Side-chain swaps in a nanobody against protein adenylyltransferase

Target, protein adenylyltransferase: MSVQIDIPKEKISEFCKKHGINKLMLFGSVLRSDFSEESDVDILVEFDSESIPTYFELSAMQDELSSILGRKVDLRTPNELSHYFRERVMTEAVVQYHAG

Starting nanobody, numbered sequentially along the chain: EVQLVESGGGVVQPGGSLRLSCAASGFTFSSNYMYWYRQAAGIERELIASISGKGATVYVDSVKGRFTISRDNSENTMYLQMNSLRAEDTGLYYCAKIKPGAGIFDTEDDDNYYWGQGTLVTVSS

This is the structural model for those sequences.
Amino acid sequence: MSVQIDIPKEKISEFCKKHGINKLMLFGSVLRSDFSEESDVDILVEFDSESIPTYFELSAMQDELSSILGRKVDLRTPNELSHYFRERVMTEAVVQYHAG
Amino acid sequence: EVQLVESGGGVVQPGGSLRLSCAASGFTFSSNYMYWYRQAAGIERELIASISGKGATVYVDSVKGRFTISRDNSENTMYLQMNSLRAEDTGLYYCAKIKPGAGIFDTEDDDNYYWGQGTLVTVSS
Repeated sequence: MSVQIDIPKEKISEFCKKHGINKLMLFGSVLRSDFSEESDVDILVEFDSESIPTYFELSAMQDELSSILGRKVDLRTPNELSHYFRERVMTEAVVQYHAG
Repeated sequence: EVQLVESGGGVVQPGGSLRLSCAASGFTFSSNYMYWYRQAAGIERELIASISGKGATVYVDSVKGRFTISRDNSENTMYLQMNSLRAEDTGLYYCAKIKPGAGIFDTEDDDNYYWGQGTLVTVSS
């Protein structure tokens, strides 16, 4: 699996620091050769337990990431993944930013 | 014990300004999202603004451009600067933080937040 788009690492780092994100990862079709110009970019973010945003903030972050990447972003947290898929997604996701 | 104490509410004419404060204690302030909510009579409490530990802000459309949320992590204090106040801004203003261990789905339930007592803002001519 390999990332199918260019990631602007500095902008992503600034975004994550601003929003209190400990880890930002890519998953889904963006990691596969069947990724197309019409595909959404699936992004998974983790916050520490003291920095859990509401859906309102997540929606705003999703819009901001879409602007940074120039593509539609589908932003998720691990708890939003179905129980049956969560373990596999977490194993296959490719880290783009880690706070520490 | 988590404590959130709002202050700065009062009576102001339309077009006026107020600055609310929320003094926080009992948790690591600088690593927490903080929230301002308000509640008008007969309406459910509504989120109006949020701020991350590093200062990233989100506003609802009705206050965007008029209200500014900010924080001073060295003083464990969050602020809400309210300008161009309107009659519909009248209500009880609360600061809030999410309880530890809450997941994203849990943030839709008021019982998953710590709340202050509220400070009353009245906009009347």

Every structure and outcome here is a computed prediction, not a laboratory measurement.

1. The starting nanobody is the first template. S31K replaces a CDR1 serine that grazes target E50 and S51. Computed binding is essentially unchanged, and the swap is not kept. The lysine rests against target E50 without forming a salt bridge, while binder I98 loses contact with target I52.

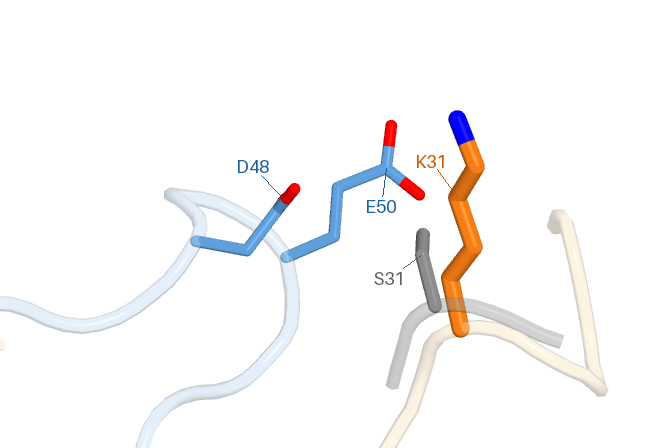
S31K beside target D48 and E50, with the old side chain gray, the new one orange and target residues blue. The close-ups each come from a single predicted structure, whose polar contacts are dashed; the text goes by what most predictions agree on, which may be fewer bonds.

2. Y59F/G103D alters a CDR2 tyrosine at the edge of target F56 and a CDR3 glycine just reaching target I52. The score shows no clear difference, so the template stands. Both new residues remain peripheral. Binder F105 gains contact with target N79, perhaps offsetting the separation of binder I98 from target I52.

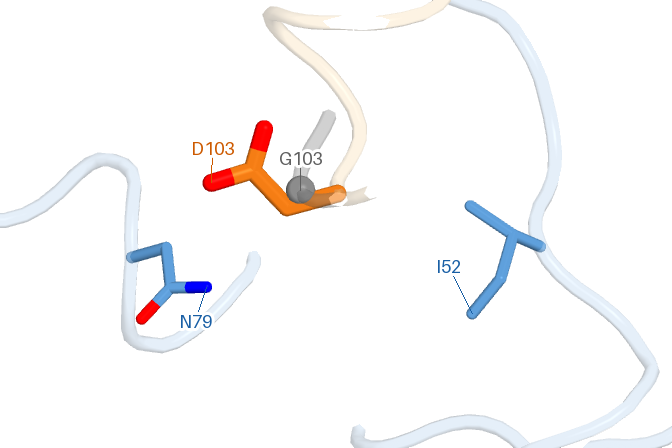
G103D with target I52 and N79.

3. Y35I/E108Y replaces a CDR1 tyrosine that hydrogen-bonds to the backbone of target I52 and lies against T54 and E57, along with a CDR3 glutamate that skims target Y55. The pair is predicted to impair binding and is dropped. No reliable pose emerges. Loss of the aromatic ring and its hydrogen bond is a plausible cause, but neither swap is tested alone.

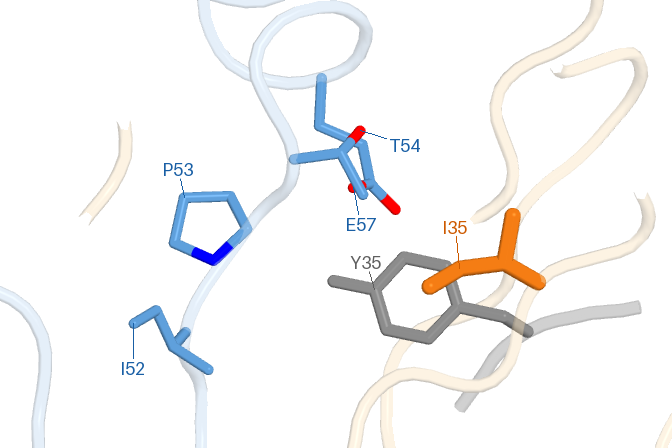
Y35I with target I52, P53, T54 and E57.

4. S31D/E108M changes two marginal binder residues, the serine near target E50 and S51 and the glutamate near target Y55. The calculation disfavors the pair, and the template remains. The complex cannot be modelled with confidence. Aspartate may be repelled by target D48 and E50, although the methionine could also contribute.

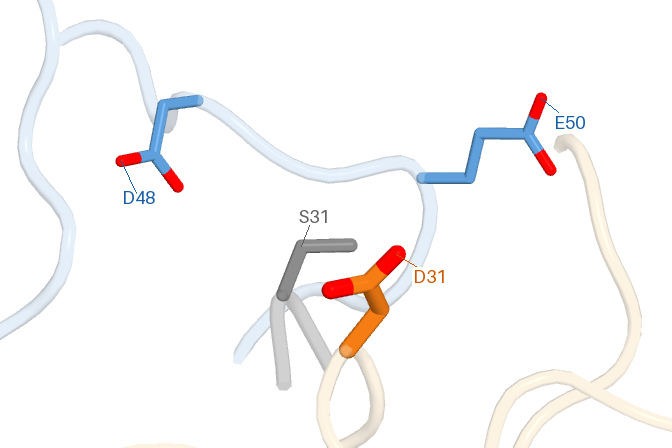
S31D with target D48 and E50.

5. K54G/I104P removes a CDR2 lysine that brushes target K17 and K18, and a CDR3 isoleucine seated against target T54, Y55 and L58. Computed binding goes up, and this variant becomes the template. Proline keeps the isoleucine's partners and adds target E80. The backbone of binder G103 now hydrogen-bonds to target N79, and binder F105 trades its packing against target Y55 and E80 for a backbone-to-backbone bond with Y55. Binder I98 shifts from target I52 to T54. Proline may hold the loop in a shape suited to these bonds, and glycine may relieve repulsion between lysines, but their contributions cannot be separated.

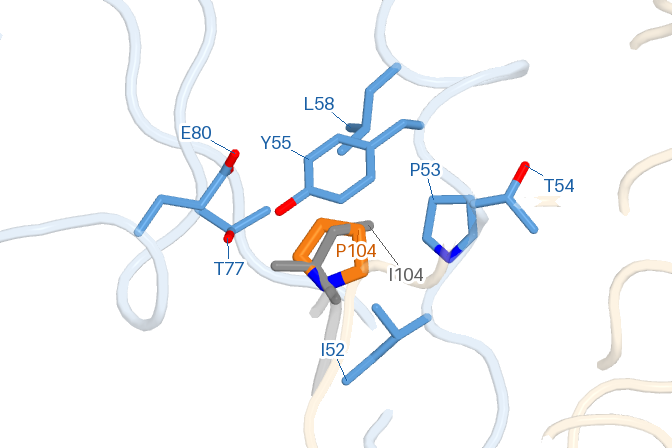
I104P among target residues including T54, Y55, L58 and E80.

6. G54S/F105Y changes the new glycine, just within reach of target K18, and the CDR3 phenylalanine whose backbone pairs with target Y55. The variant is far inferior by the score and is discarded. Its pose is too uncertain to show why. The tyrosine hydroxyl may be hard to accommodate, or serine may restrict the CDR2 turn.

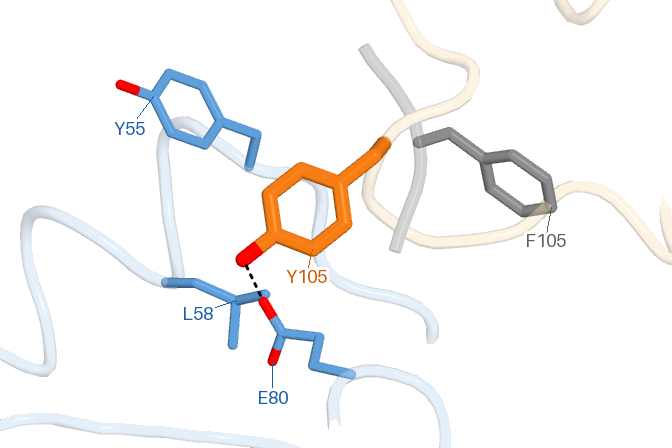
F105Y with target Y55, L58 and E80.

7. N32H replaces a CDR1 asparagine in glancing contact with target E50. Computed binding falls steeply, so asparagine stays. Histidine is no closer to engaging E50, but CDR3 loses its hydrogen bonds to target N79 and Y55, and binder F105 returns to packing against Y55. The ring may disturb the interface indirectly; its own contacts do not explain the result.

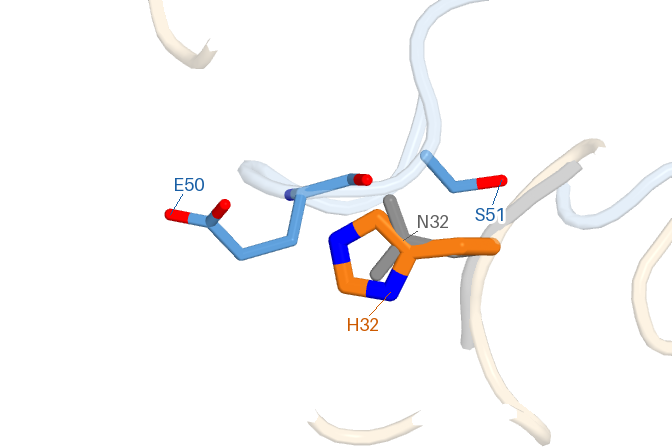
N32H with target E50 and S51.

8. S31K is applied to the template carrying K54G/I104P, where the serine's backbone hydrogen-bonds to target S51. The swap is favored by the calculation and carried forward. Lysine keeps that bond, lies along target E50 and forms salt bridges with D48 and E50. Since the same swap is neutral in trial 1, the intervening changes probably seat CDR1 where its charge can engage this acidic loop.

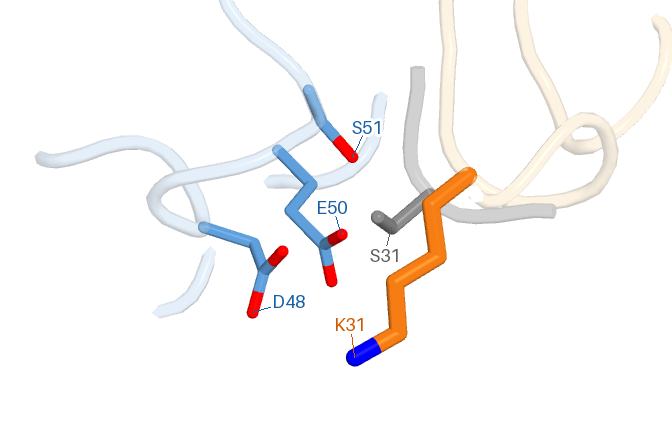
S31K with target D48, E50 and S51.

9. V58I/F105W enlarges a CDR2 valine resting on target F56 and A60, and the phenylalanine, which now touches target I52 and pairs with the backbone of P53 and Y55. The swaps are predicted to impair binding greatly, and neither is kept. Isoleucine reaches target E57, while binder S50 stops packing there. Tryptophan retains the backbone bonds but leaves target I52. Either side chain may be too large for its site.

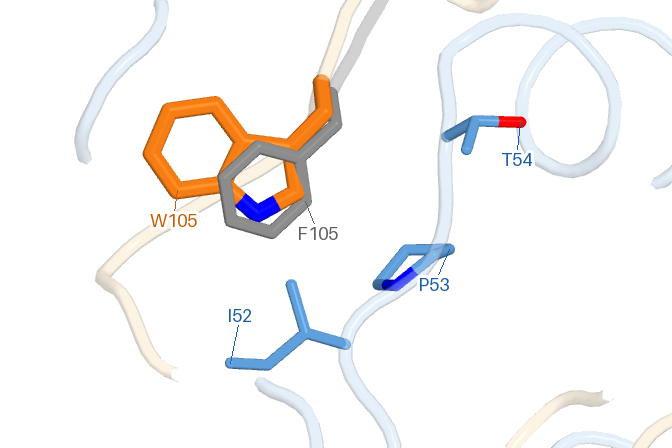
F105W with target I52, P53 and T54.

10. S52I replaces a CDR2 serine that hydrogen-bonds to the backbone of target K18. The calculation strongly disfavors it, leaving the template unchanged. Isoleucine presses against target H19, but the serine's bond disappears, as does the bond from binder Y33 to the H19 backbone. A branched hydrocarbon probably covers polar backbone groups that it cannot satisfy.

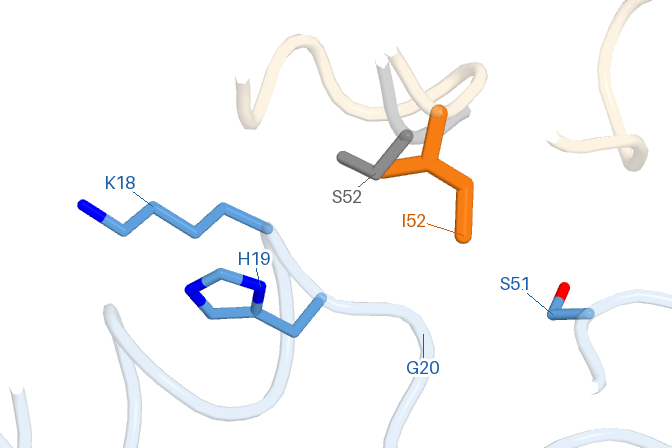
S52I with target K18, H19, G20 and S51.

11. V58Y puts an aromatic ring in place of the valine that meets target F56 and A60. Computed binding drops sharply, and valine is retained. Tyrosine keeps F56 but loses A60. Binder Y35 also loses a hydrogen bond to target E57, binder S50 its contact with target F56, and binder K31 its salt bridge to target E50. Binder F105 gains target Y55 and E80, and such scattered changes suggest that the ring shifts the whole nanobody.

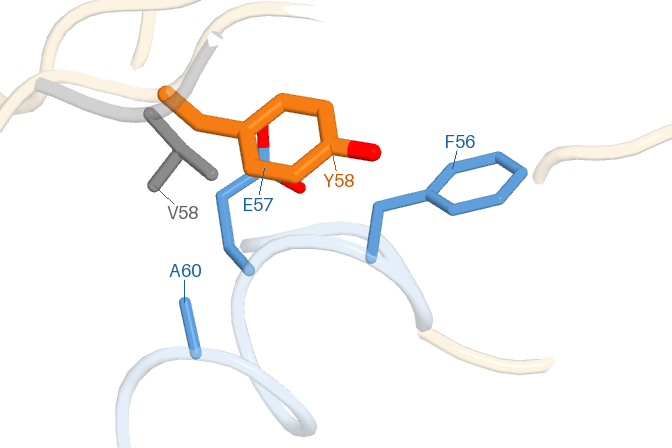
V58Y with target F56, E57 and A60.

12. T107S/Y113P alters two CDR3 residues, a threonine set against target T54 and a tyrosine that only skirts it. By the score the pair is far inferior, and it is set aside. Neither new residue holds a lasting contact. Binder G103, P104 and F105 lose target N79, T77 and I52, respectively, although F105 picks up T77 and binder Y35 bonds to the I52 backbone. The missing methyl group, the proline's backbone constraint or both may reshape the loop.

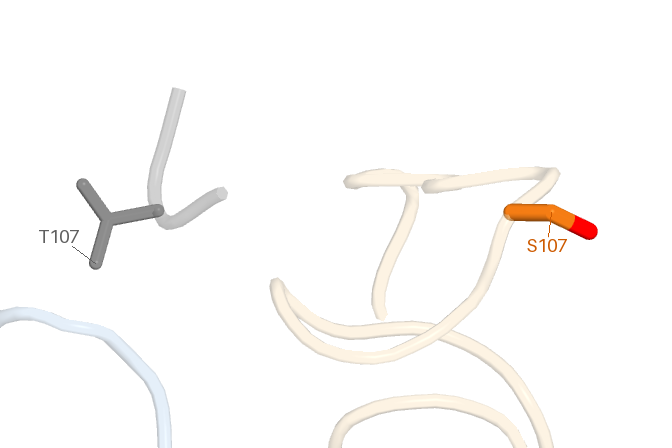
T107S, with the old binder laid onto the new pose and no target residue close enough to draw.

13. Y35W exchanges the CDR1 tyrosine that now contacts target T54 and E57 and hydrogen-bonds to E57. It is predicted to improve binding and joins the template. Tryptophan preserves these interactions and extends to target P53, though binder S50 loses contact with target F56. The indole seems to suit this site by offering a broader face along with a hydrogen-bond donor, both absent from the isoleucine of trial 3.

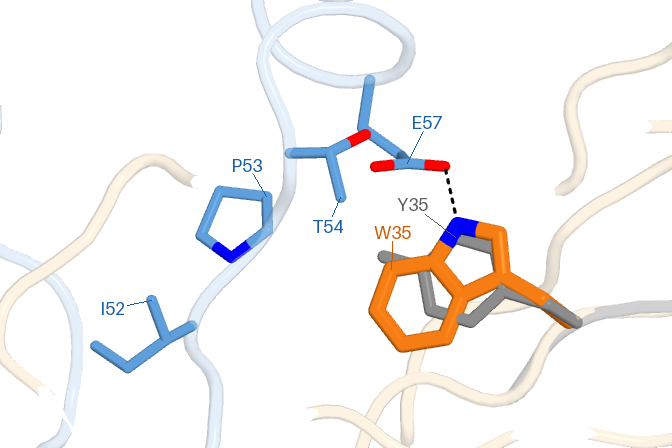
Y35W with target I52, P53, T54 and E57.

14. I98W/F105L changes a CDR3 isoleucine on the fringe of target I52 and T54, and the phenylalanine that touches target I52 and bonds to the P53 and Y55 backbone. The pair is heavily disfavored by the calculation and is not adopted. Tryptophan finds no stable partner, and leucine keeps only the Y55 bond. Hydrogen bonds from binder N32 to target E50 and from binder G103 to target N79 also vanish. Added bulk at 98 or the lost ring at 105 could unsettle CDR3.

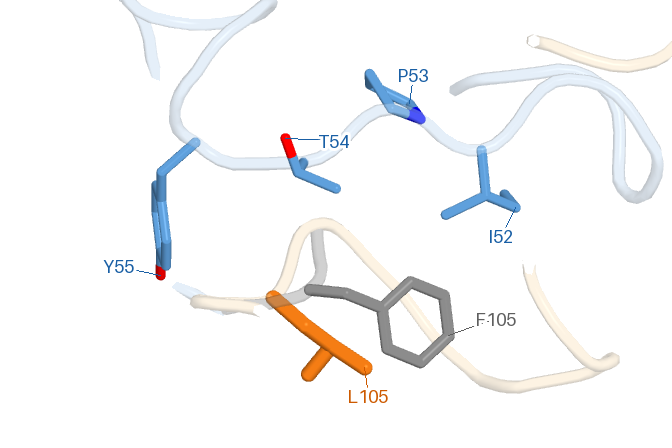
F105L with target I52, P53, T54 and Y55.

15. N32F/G101H replaces the asparagine, now hydrogen-bonded to the backbone of target E50, and a CDR3 glycine that grazes target I52. Computed binding goes far down, so the template holds. Phenylalanine lies against E50 without that bond, and binder T28 and K31 lose their hydrogen bond and salt bridge to the same glutamate. Binder Y33 also loses its bond to target H19. The ring may disrupt the polar network, though the histidine could share the blame.

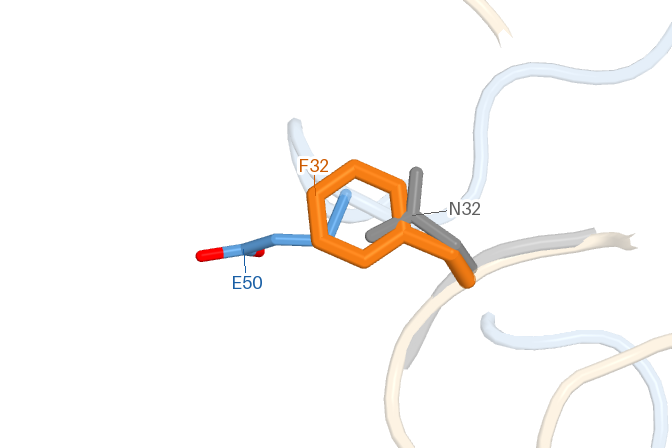
N32F with target E50.

16. N32K gives a positive charge to the same position, where asparagine bonds to the backbone of target E50. The variant is inferior by the score and is not retained. The new lysine packs against E50 and forms a salt bridge, but binder K31 loses its own bridge and binder T28 its hydrogen bond. The lysine apparently competes for a partner that is already engaged.

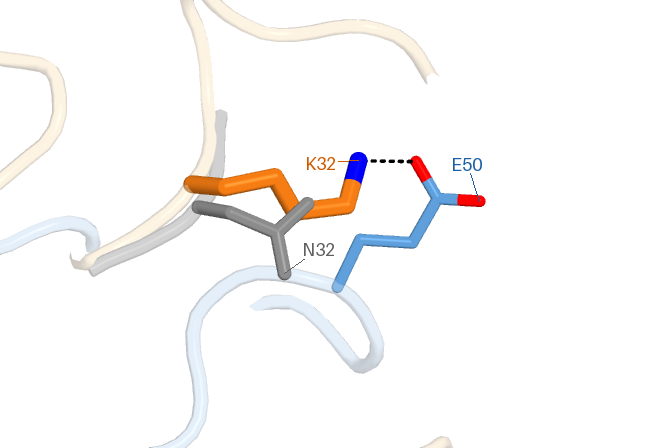
N32K with target E50.

17. N32D/Y59D introduces acids in place of that backbone-bonded asparagine and the CDR2 tyrosine bordering target F56. A large loss of binding is predicted, and the template is kept. Both aspartates make only faint contact, and CDR3 loses interactions with target I52, T77 and N79. Repulsion between binder D32 and target E50 is plausible, but removing Y59 may also matter.

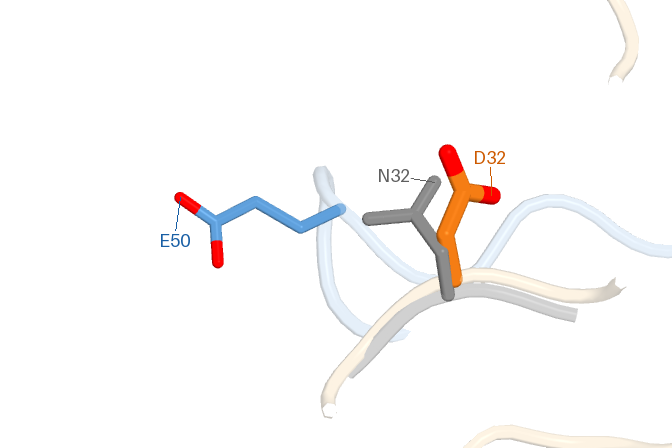
N32D with target E50.

The best design overall is the template from trial 13, carrying S31K/Y35W/K54G/I104P. It is far superior to the start by the score, and its interface is predicted with confidence.

Final sequence: EVQLVESGGGVVQPGGSLRLSCAASGFTFSKNYMWWYRQAAGIERELIASISGGGATVYVDSVKGRFTISRDNSENTMYLQMNSLRAEDTGLYYCAKIKPGAGPFDTEDDDNYYWGQGTLVTVSS

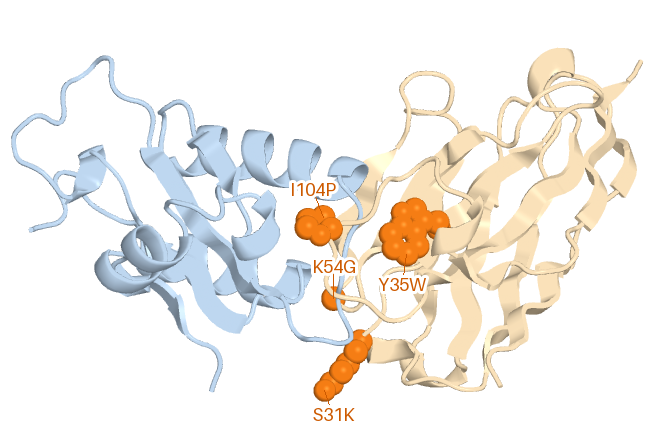
The final complex, with the target pale blue, the binder pale orange and the side chains changed by S31K/Y35W/K54G/I104P as orange spheres.

The predictions favor a binder that meets the target's acidic loop with a well-placed positive charge and neutral hydrogen-bonding groups: lysine at 31, flanked by T28 and N32, all converging on target E50. Beside these, they favor aromatic side chains that can also donate hydrogen bonds, with binder Y33 and W35 covering target P53 and E57.

In CDR2, the preferred residues are small. Binder S50 and S52 bond to target E57 and the K18 backbone, while binder V58 joins framework L47 and V60 around target F56. In CDR3, the favored design uses backbone bonds from G103 and F105 to target N79, P53 and Y55, with binder P104 and T107 against target T54. Proline at 104 is supported only in combination with glycine at 54.

The calculation argues against replacing binder N32 with a ring or a charge, and against isoleucine at 52 or tyrosine at 58. Paired swaps also counsel caution about an acid at 31, an aliphatic residue at 35, and changes to F105 or T107. A new contact, even a salt bridge, is not necessarily favored when it displaces bonds already in place.